User: What surface of the bacterial ribosomal protein uL10 does this minibinder cover?

Target: MRLAITRQRKEELVAKYTEELQQSSAVFLTRYQGLSVNEVNALRKKLREADSSFAVVKNTLMKRALEATNLTGIDDLLEGPVGVSFVHGDPPPAAKVLAEFAKETKVLEIKGGLLGENFLDEAAVKDLAELPPMDVLRAQLLGLISAPATQIAGVVASGVRQVVNVVHAYADSGEGEAAAA

Starting binder: GITKKQLRELERLIKRAKELIAEIRALRKELAKQEDKDSPEAKMISAQINEAIMMLQITLAKLKRLLKKIAAQ

Advisor: A largely hydrophobic one. Binder helix 2 lies across the target's L115, L128, L131 and M134, with charged D127 and R138 nearby, while helix 1 reaches the target's I145 and V167. All structures and outcomes here are model predictions, untested by experiment.

User: What happens with the binder replacements L7Q, A61V and L63F?

Advisor: The design is predicted to bind much more weakly. L7 originally touches target Y170, and A61 target D127. The variant cannot be placed reliably, so the cause is unclear.

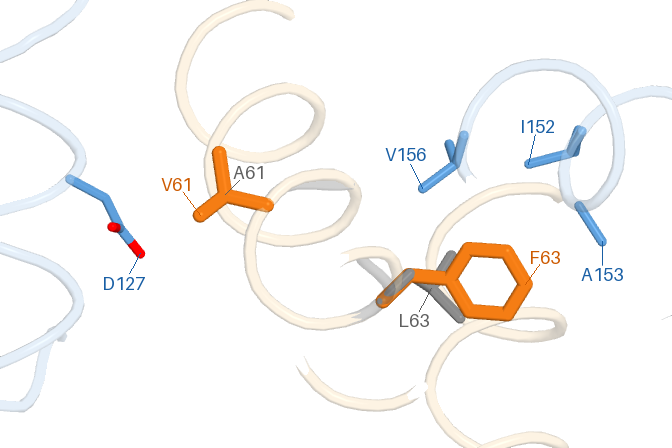
A61V and L63F overlaid on the earlier pose near target D127 and V156, with old side chains gray, new ones orange and target residues blue. Dashes in these pictures mark polar contacts in a single prediction; the text follows the consensus of the predictions, so the two can differ.

User: And R25A with L60M?

Advisor: Predicted affinity is about unchanged. Alanine gives up the contact with target I145, while M60 rests against target V156, which leucine only grazes. The two may offset each other.

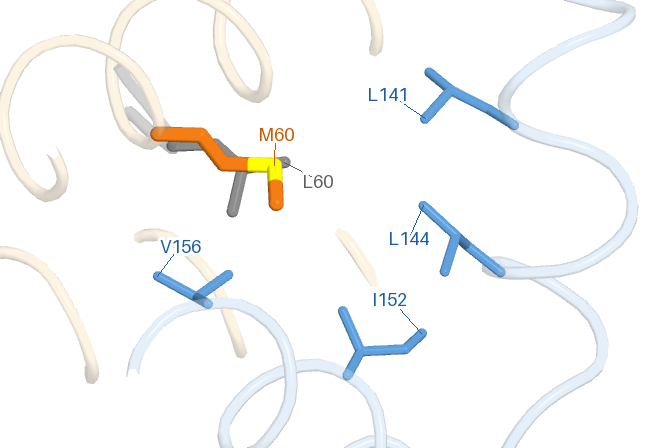
L60M near target L141, L144 and V156.

User: What about R25A with R65K?

Advisor: This scores below the start. The contact with target I145 goes again, and the binder moves. Lysine keeps the salt bridge to target D127, so charge alone may not replace arginine, though R25A could also contribute.

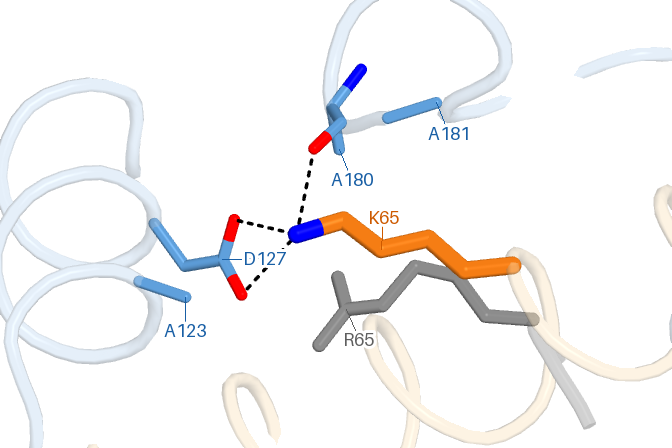
R65K beside target D127.

User: R65M and L67F?

Advisor: This is expected to be a much weaker binder. Uncharged methionine loses the salt bridge to target D127, and F67 trades target V163 for Q162 and V166. Either could be costly.

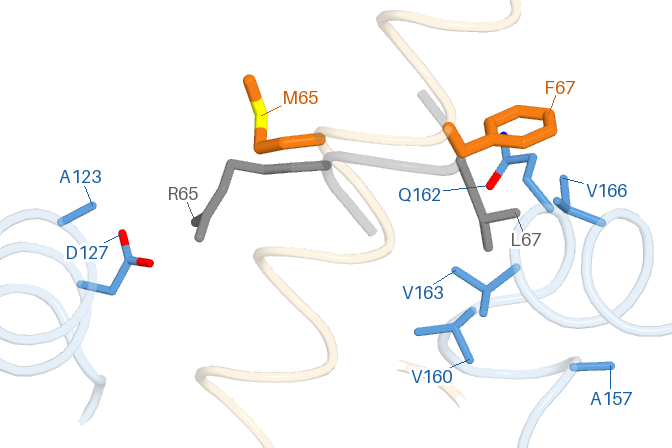
L67F and R65M with target D127, Q162, V163 and V166.

User: How do L7I, R25E and R65F fare?

Advisor: Predicted affinity is far lower, with no dependable placement. The original residues meet target Y170, I145 and D127, respectively. Phenylalanine cannot form a salt bridge, which may be part of the cost.

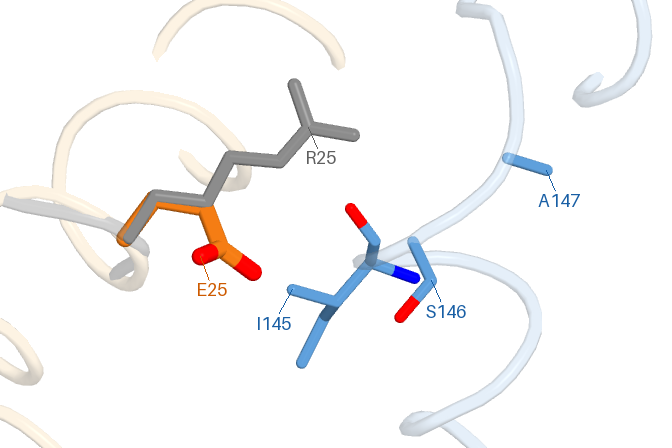
R25E overlaid on the earlier pose near target I145 and S146.

User: I58Q with L67I?

Advisor: The pair scores far below the start, and its binding geometry is uncertain. I58 sits against target A124 and L128, a nonpolar spot that plausibly suits glutamine poorly, but the binder's contact with target V163 through L67 is also at stake.

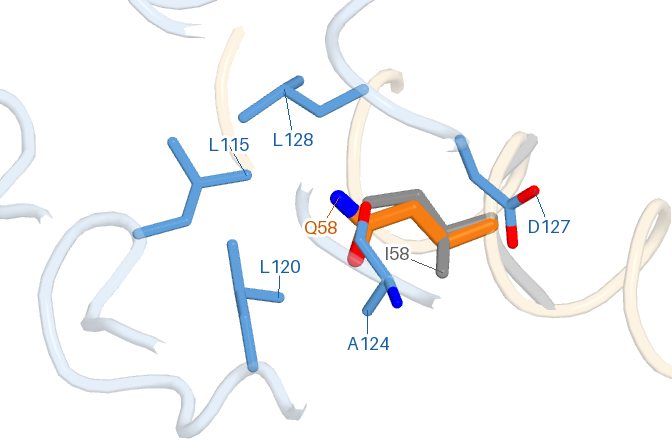
I58Q overlaid on the earlier pose near target A124 and L128.

User: What do A17L, I24M and M54V do?

Advisor: Together they are predicted to be very harmful. M54 reaches deep among the target's hydrophobic residues, and the shorter valine loses P91, P92 and L128. That seems the likeliest cause, since M24 retains target I145 and L17 just brushes target V156.

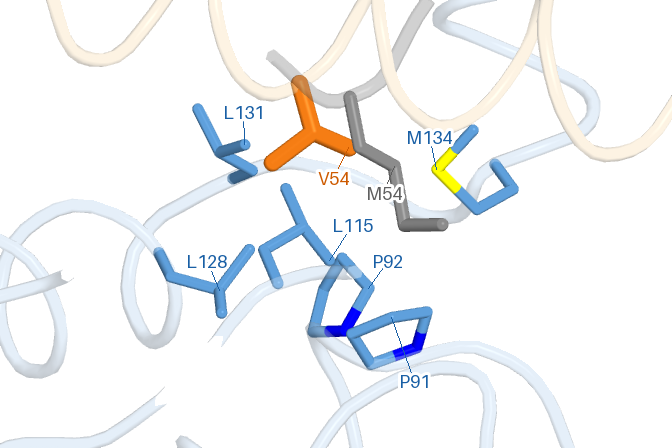
M54V among target P91, P92, L115, L128, L131 and M134.

User: R16G and L56I?

Advisor: The design is predicted to bind more weakly. It loses R16's hydrogen bond to target N118 and L56's faint contact with target L141. Glycine may also destabilize helix 1.

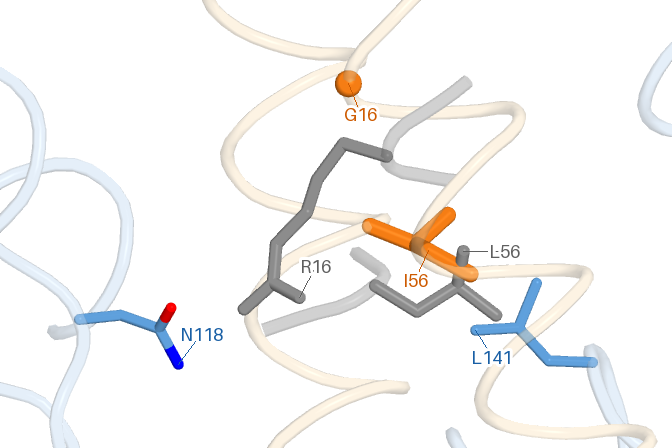
L56I and R16G with target N118 and L141.

User: And R16Q, L56I and K64I?

Advisor: Predicted affinity is much lower, and no trustworthy arrangement emerges. R16's bond to target N118 is again at stake, but K64 has no lasting target contact to lose, so the contacts leave the size of the drop unexplained.

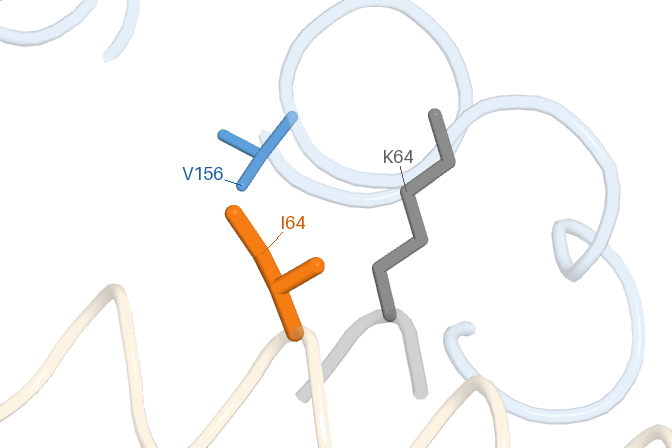
K64I near target V156.

User: R16S with N50D?

Advisor: The pair is predicted to be harmless, scoring level with the start. Serine drops the bond to target N118. D50 stays against target M134 and turns a hydrogen bond with target R138 into a salt bridge, perhaps compensating.

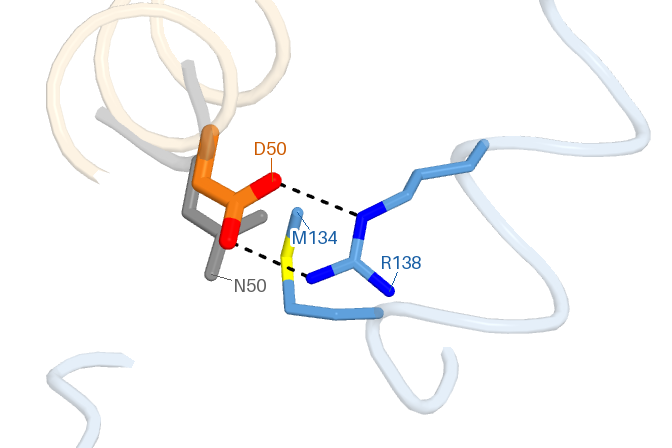
N50D beside target M134 and R138.

User: N50D with E51I?

Advisor: This is predicted to bind much more tightly and becomes the current lead. D50 again pairs with target R138. E51 only skims target S25, L115 and G116, whereas isoleucine settles against L115. Swapping a charge for a nonpolar group beside leucine plausibly helps, though neither replacement is tried alone.

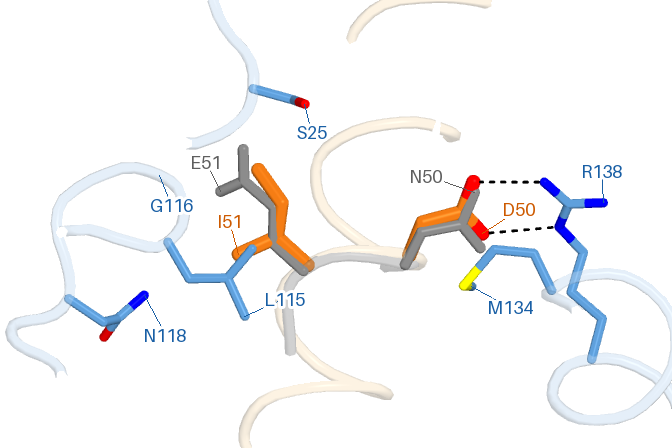
E51I and N50D with target L115, M134 and R138.

User: From that lead, what about R16M and M55R?

Advisor: This is expected to be a weaker binder. M16 loses the hydrogen bond to target N118. R55 makes its own bond to N118 but abandons target L115 and L120, suggesting that nonpolar coverage is worth more here.

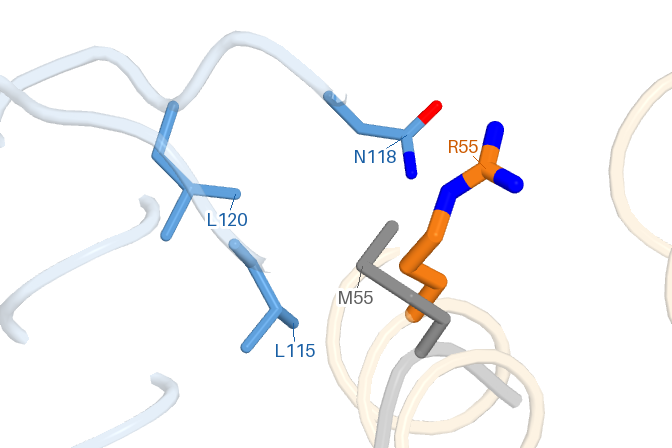
M55R near target L115, N118 and L120.

User: E11R, R25K and R28F?

Advisor: The design scores about level with the current lead, which stays. F28 extends from target L141 to L142 and I145, K25 meets target I152, and R11 loses a marginal touch on target V156. The added hydrophobic contact brings no clear net gain.

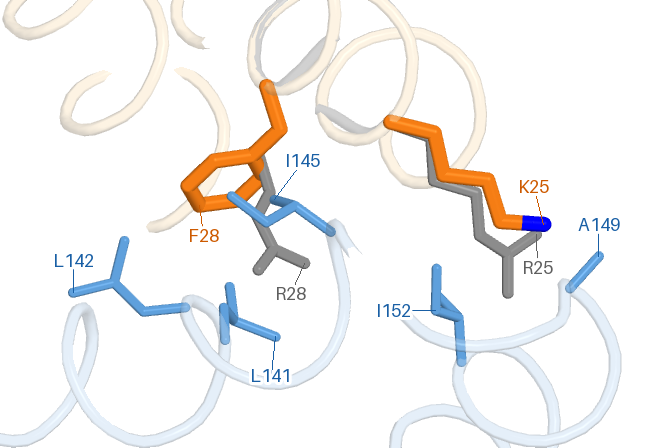
R28F and R25K near target L141, L142, I145 and I152, with the old binder overlaid on the new pose.

User: I14T, Q57M and L67Q?

Advisor: Predicted affinity is higher, making this the current lead. Nonpolar M57 adds target L137 to its contact with L131. Q67 leaves target V167 and Y170 to lie against V163 and hydrogen-bond to the backbone of G159. T14 lets go of target I152, A153 and V156, while the repositioned binder's R28 gains target I145 and a bond to S146. The credit cannot be divided.

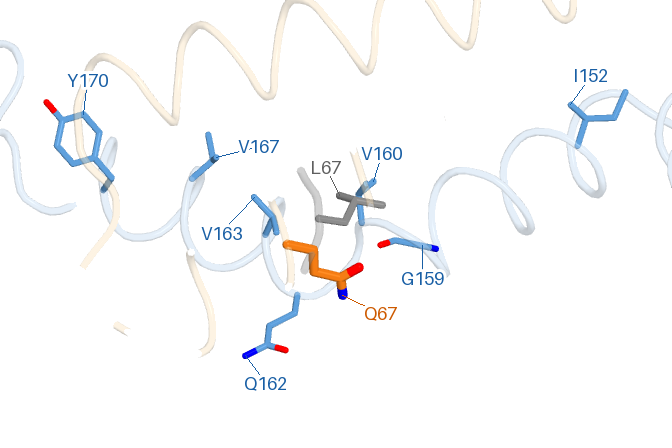
L67Q near target G159, V163, V167 and Y170.

User: What do R25K and R28F do on this background?

Advisor: They are predicted to be harmless but no improvement, so the lead stands. Hydrogen bonds to the target's I145 backbone and S146 disappear, while K25 still touches I145 and F28 covers target L141, L142 and I145. Nonpolar contact apparently makes up for the bonds.

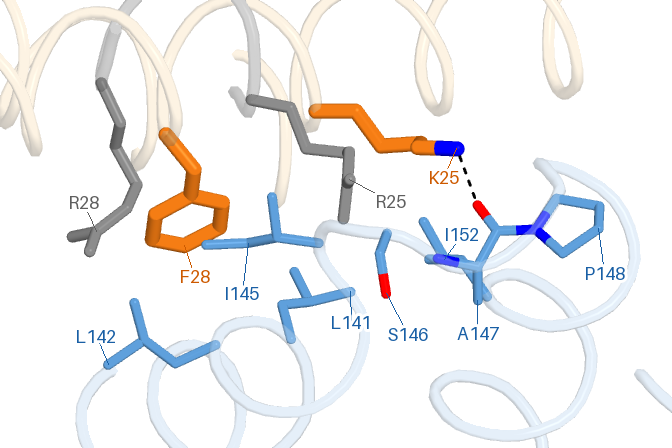
R28F and R25K with target L141, L142, I145 and S146.

User: I21L, M55R and A61L?

Advisor: The design scores far below the current lead. R55 again forfeits target L115 and L120, L21 leaves target I152, and the bulkier L61 only grazes target D127 and L131. The displaced binder also loses the hydrogen bonds from R16 and R28, so the damage looks distributed.

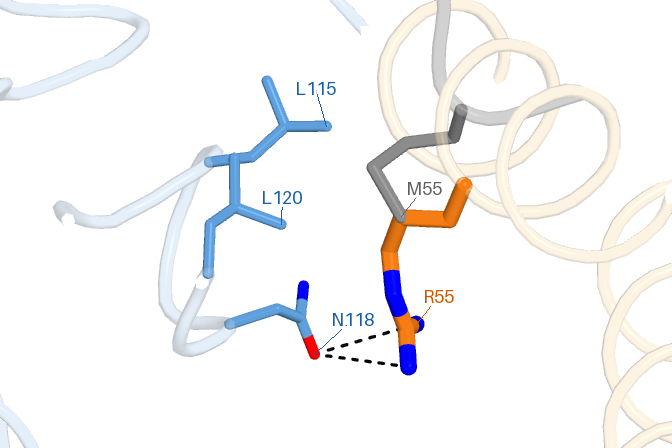
M55R beside target L115, N118 and L120.

User: I21Y, A61G and L63F?

Advisor: These are predicted to be harmful overall. Y21 adds target A149 and F63 adds target V156, but G61 loses target D127, and R28's bond to target S146 breaks. The larger rings may push the binder out of position, or glycine may loosen helix 2.

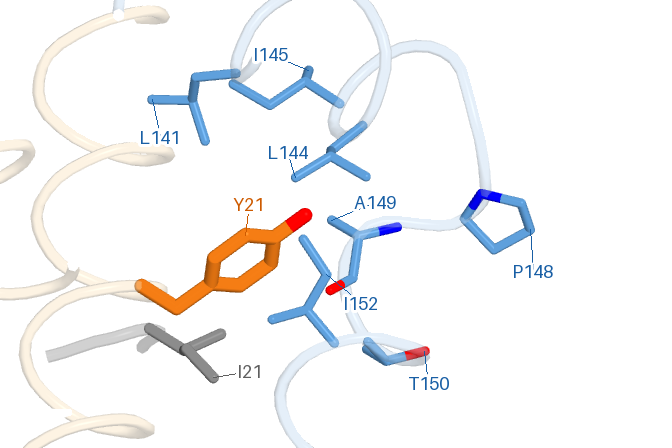
I21Y near target A149 and I152.

User: R65Q with I70Y?

Advisor: The design is predicted to bind more weakly than the current lead. Neutral glutamine loses the salt bridge to target D127, and tyrosine fails to keep isoleucine's contact with target V163. Both losses probably matter.

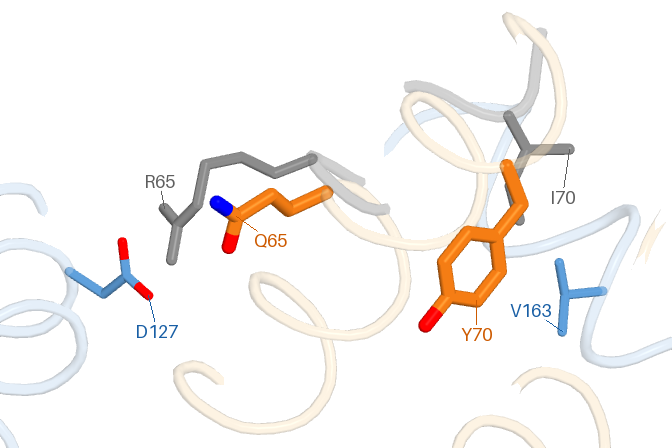
R65Q and I70Y with target D127 and V163.

User: Which design is best overall, and what does this target want?

Advisor: The best carries I14T, N50D, E51I, Q57M and L67Q, and is predicted to bind much more tightly than the start.

Final binder: GITKKQLRELERLTKRAKELIAEIRALRKELAKQEDKDSPEAKMISAQIDIAIMMLMITLAKLKRLQKKIAAQ

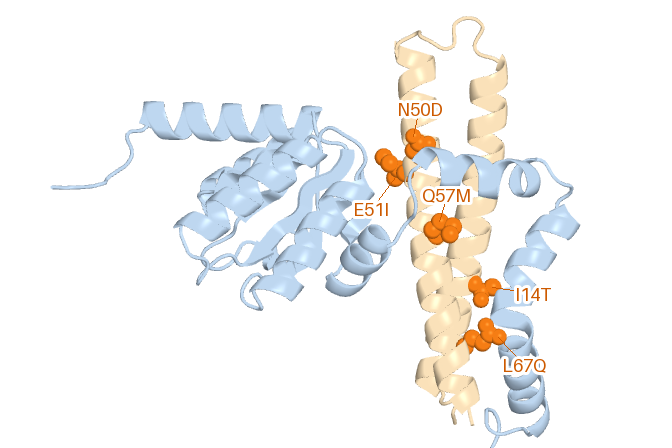
The final complex, with the target pale blue, the binder pale orange and side chains that differ from the start as orange spheres.

The predictions favor a hydrophobic face on binder helix 2: long M54 reaching target P91, P92 and L128, I51 and M55 covering target L115, M57 against target L131 and L137, and I58 against target A124 and L128. Complementary charges flank it, with binder D50 facing target R138 and binder R65 facing target D127. Farther along, binder Q67 bonds to the backbone of target G159 and binder I70 touches target V163. On helix 1, I21 and I24 supply nonpolar contact with target I152 and I145, while positions 25 and 28 accept either two arginines or lysine with phenylalanine.

Because the replacements come in groups, the cautions are inferences. The predictions argue against shortening M54, putting polar or charged side chains at 55 or 58, exchanging the small A61 for glycine or something bulkier, and replacing R65, especially with an uncharged residue.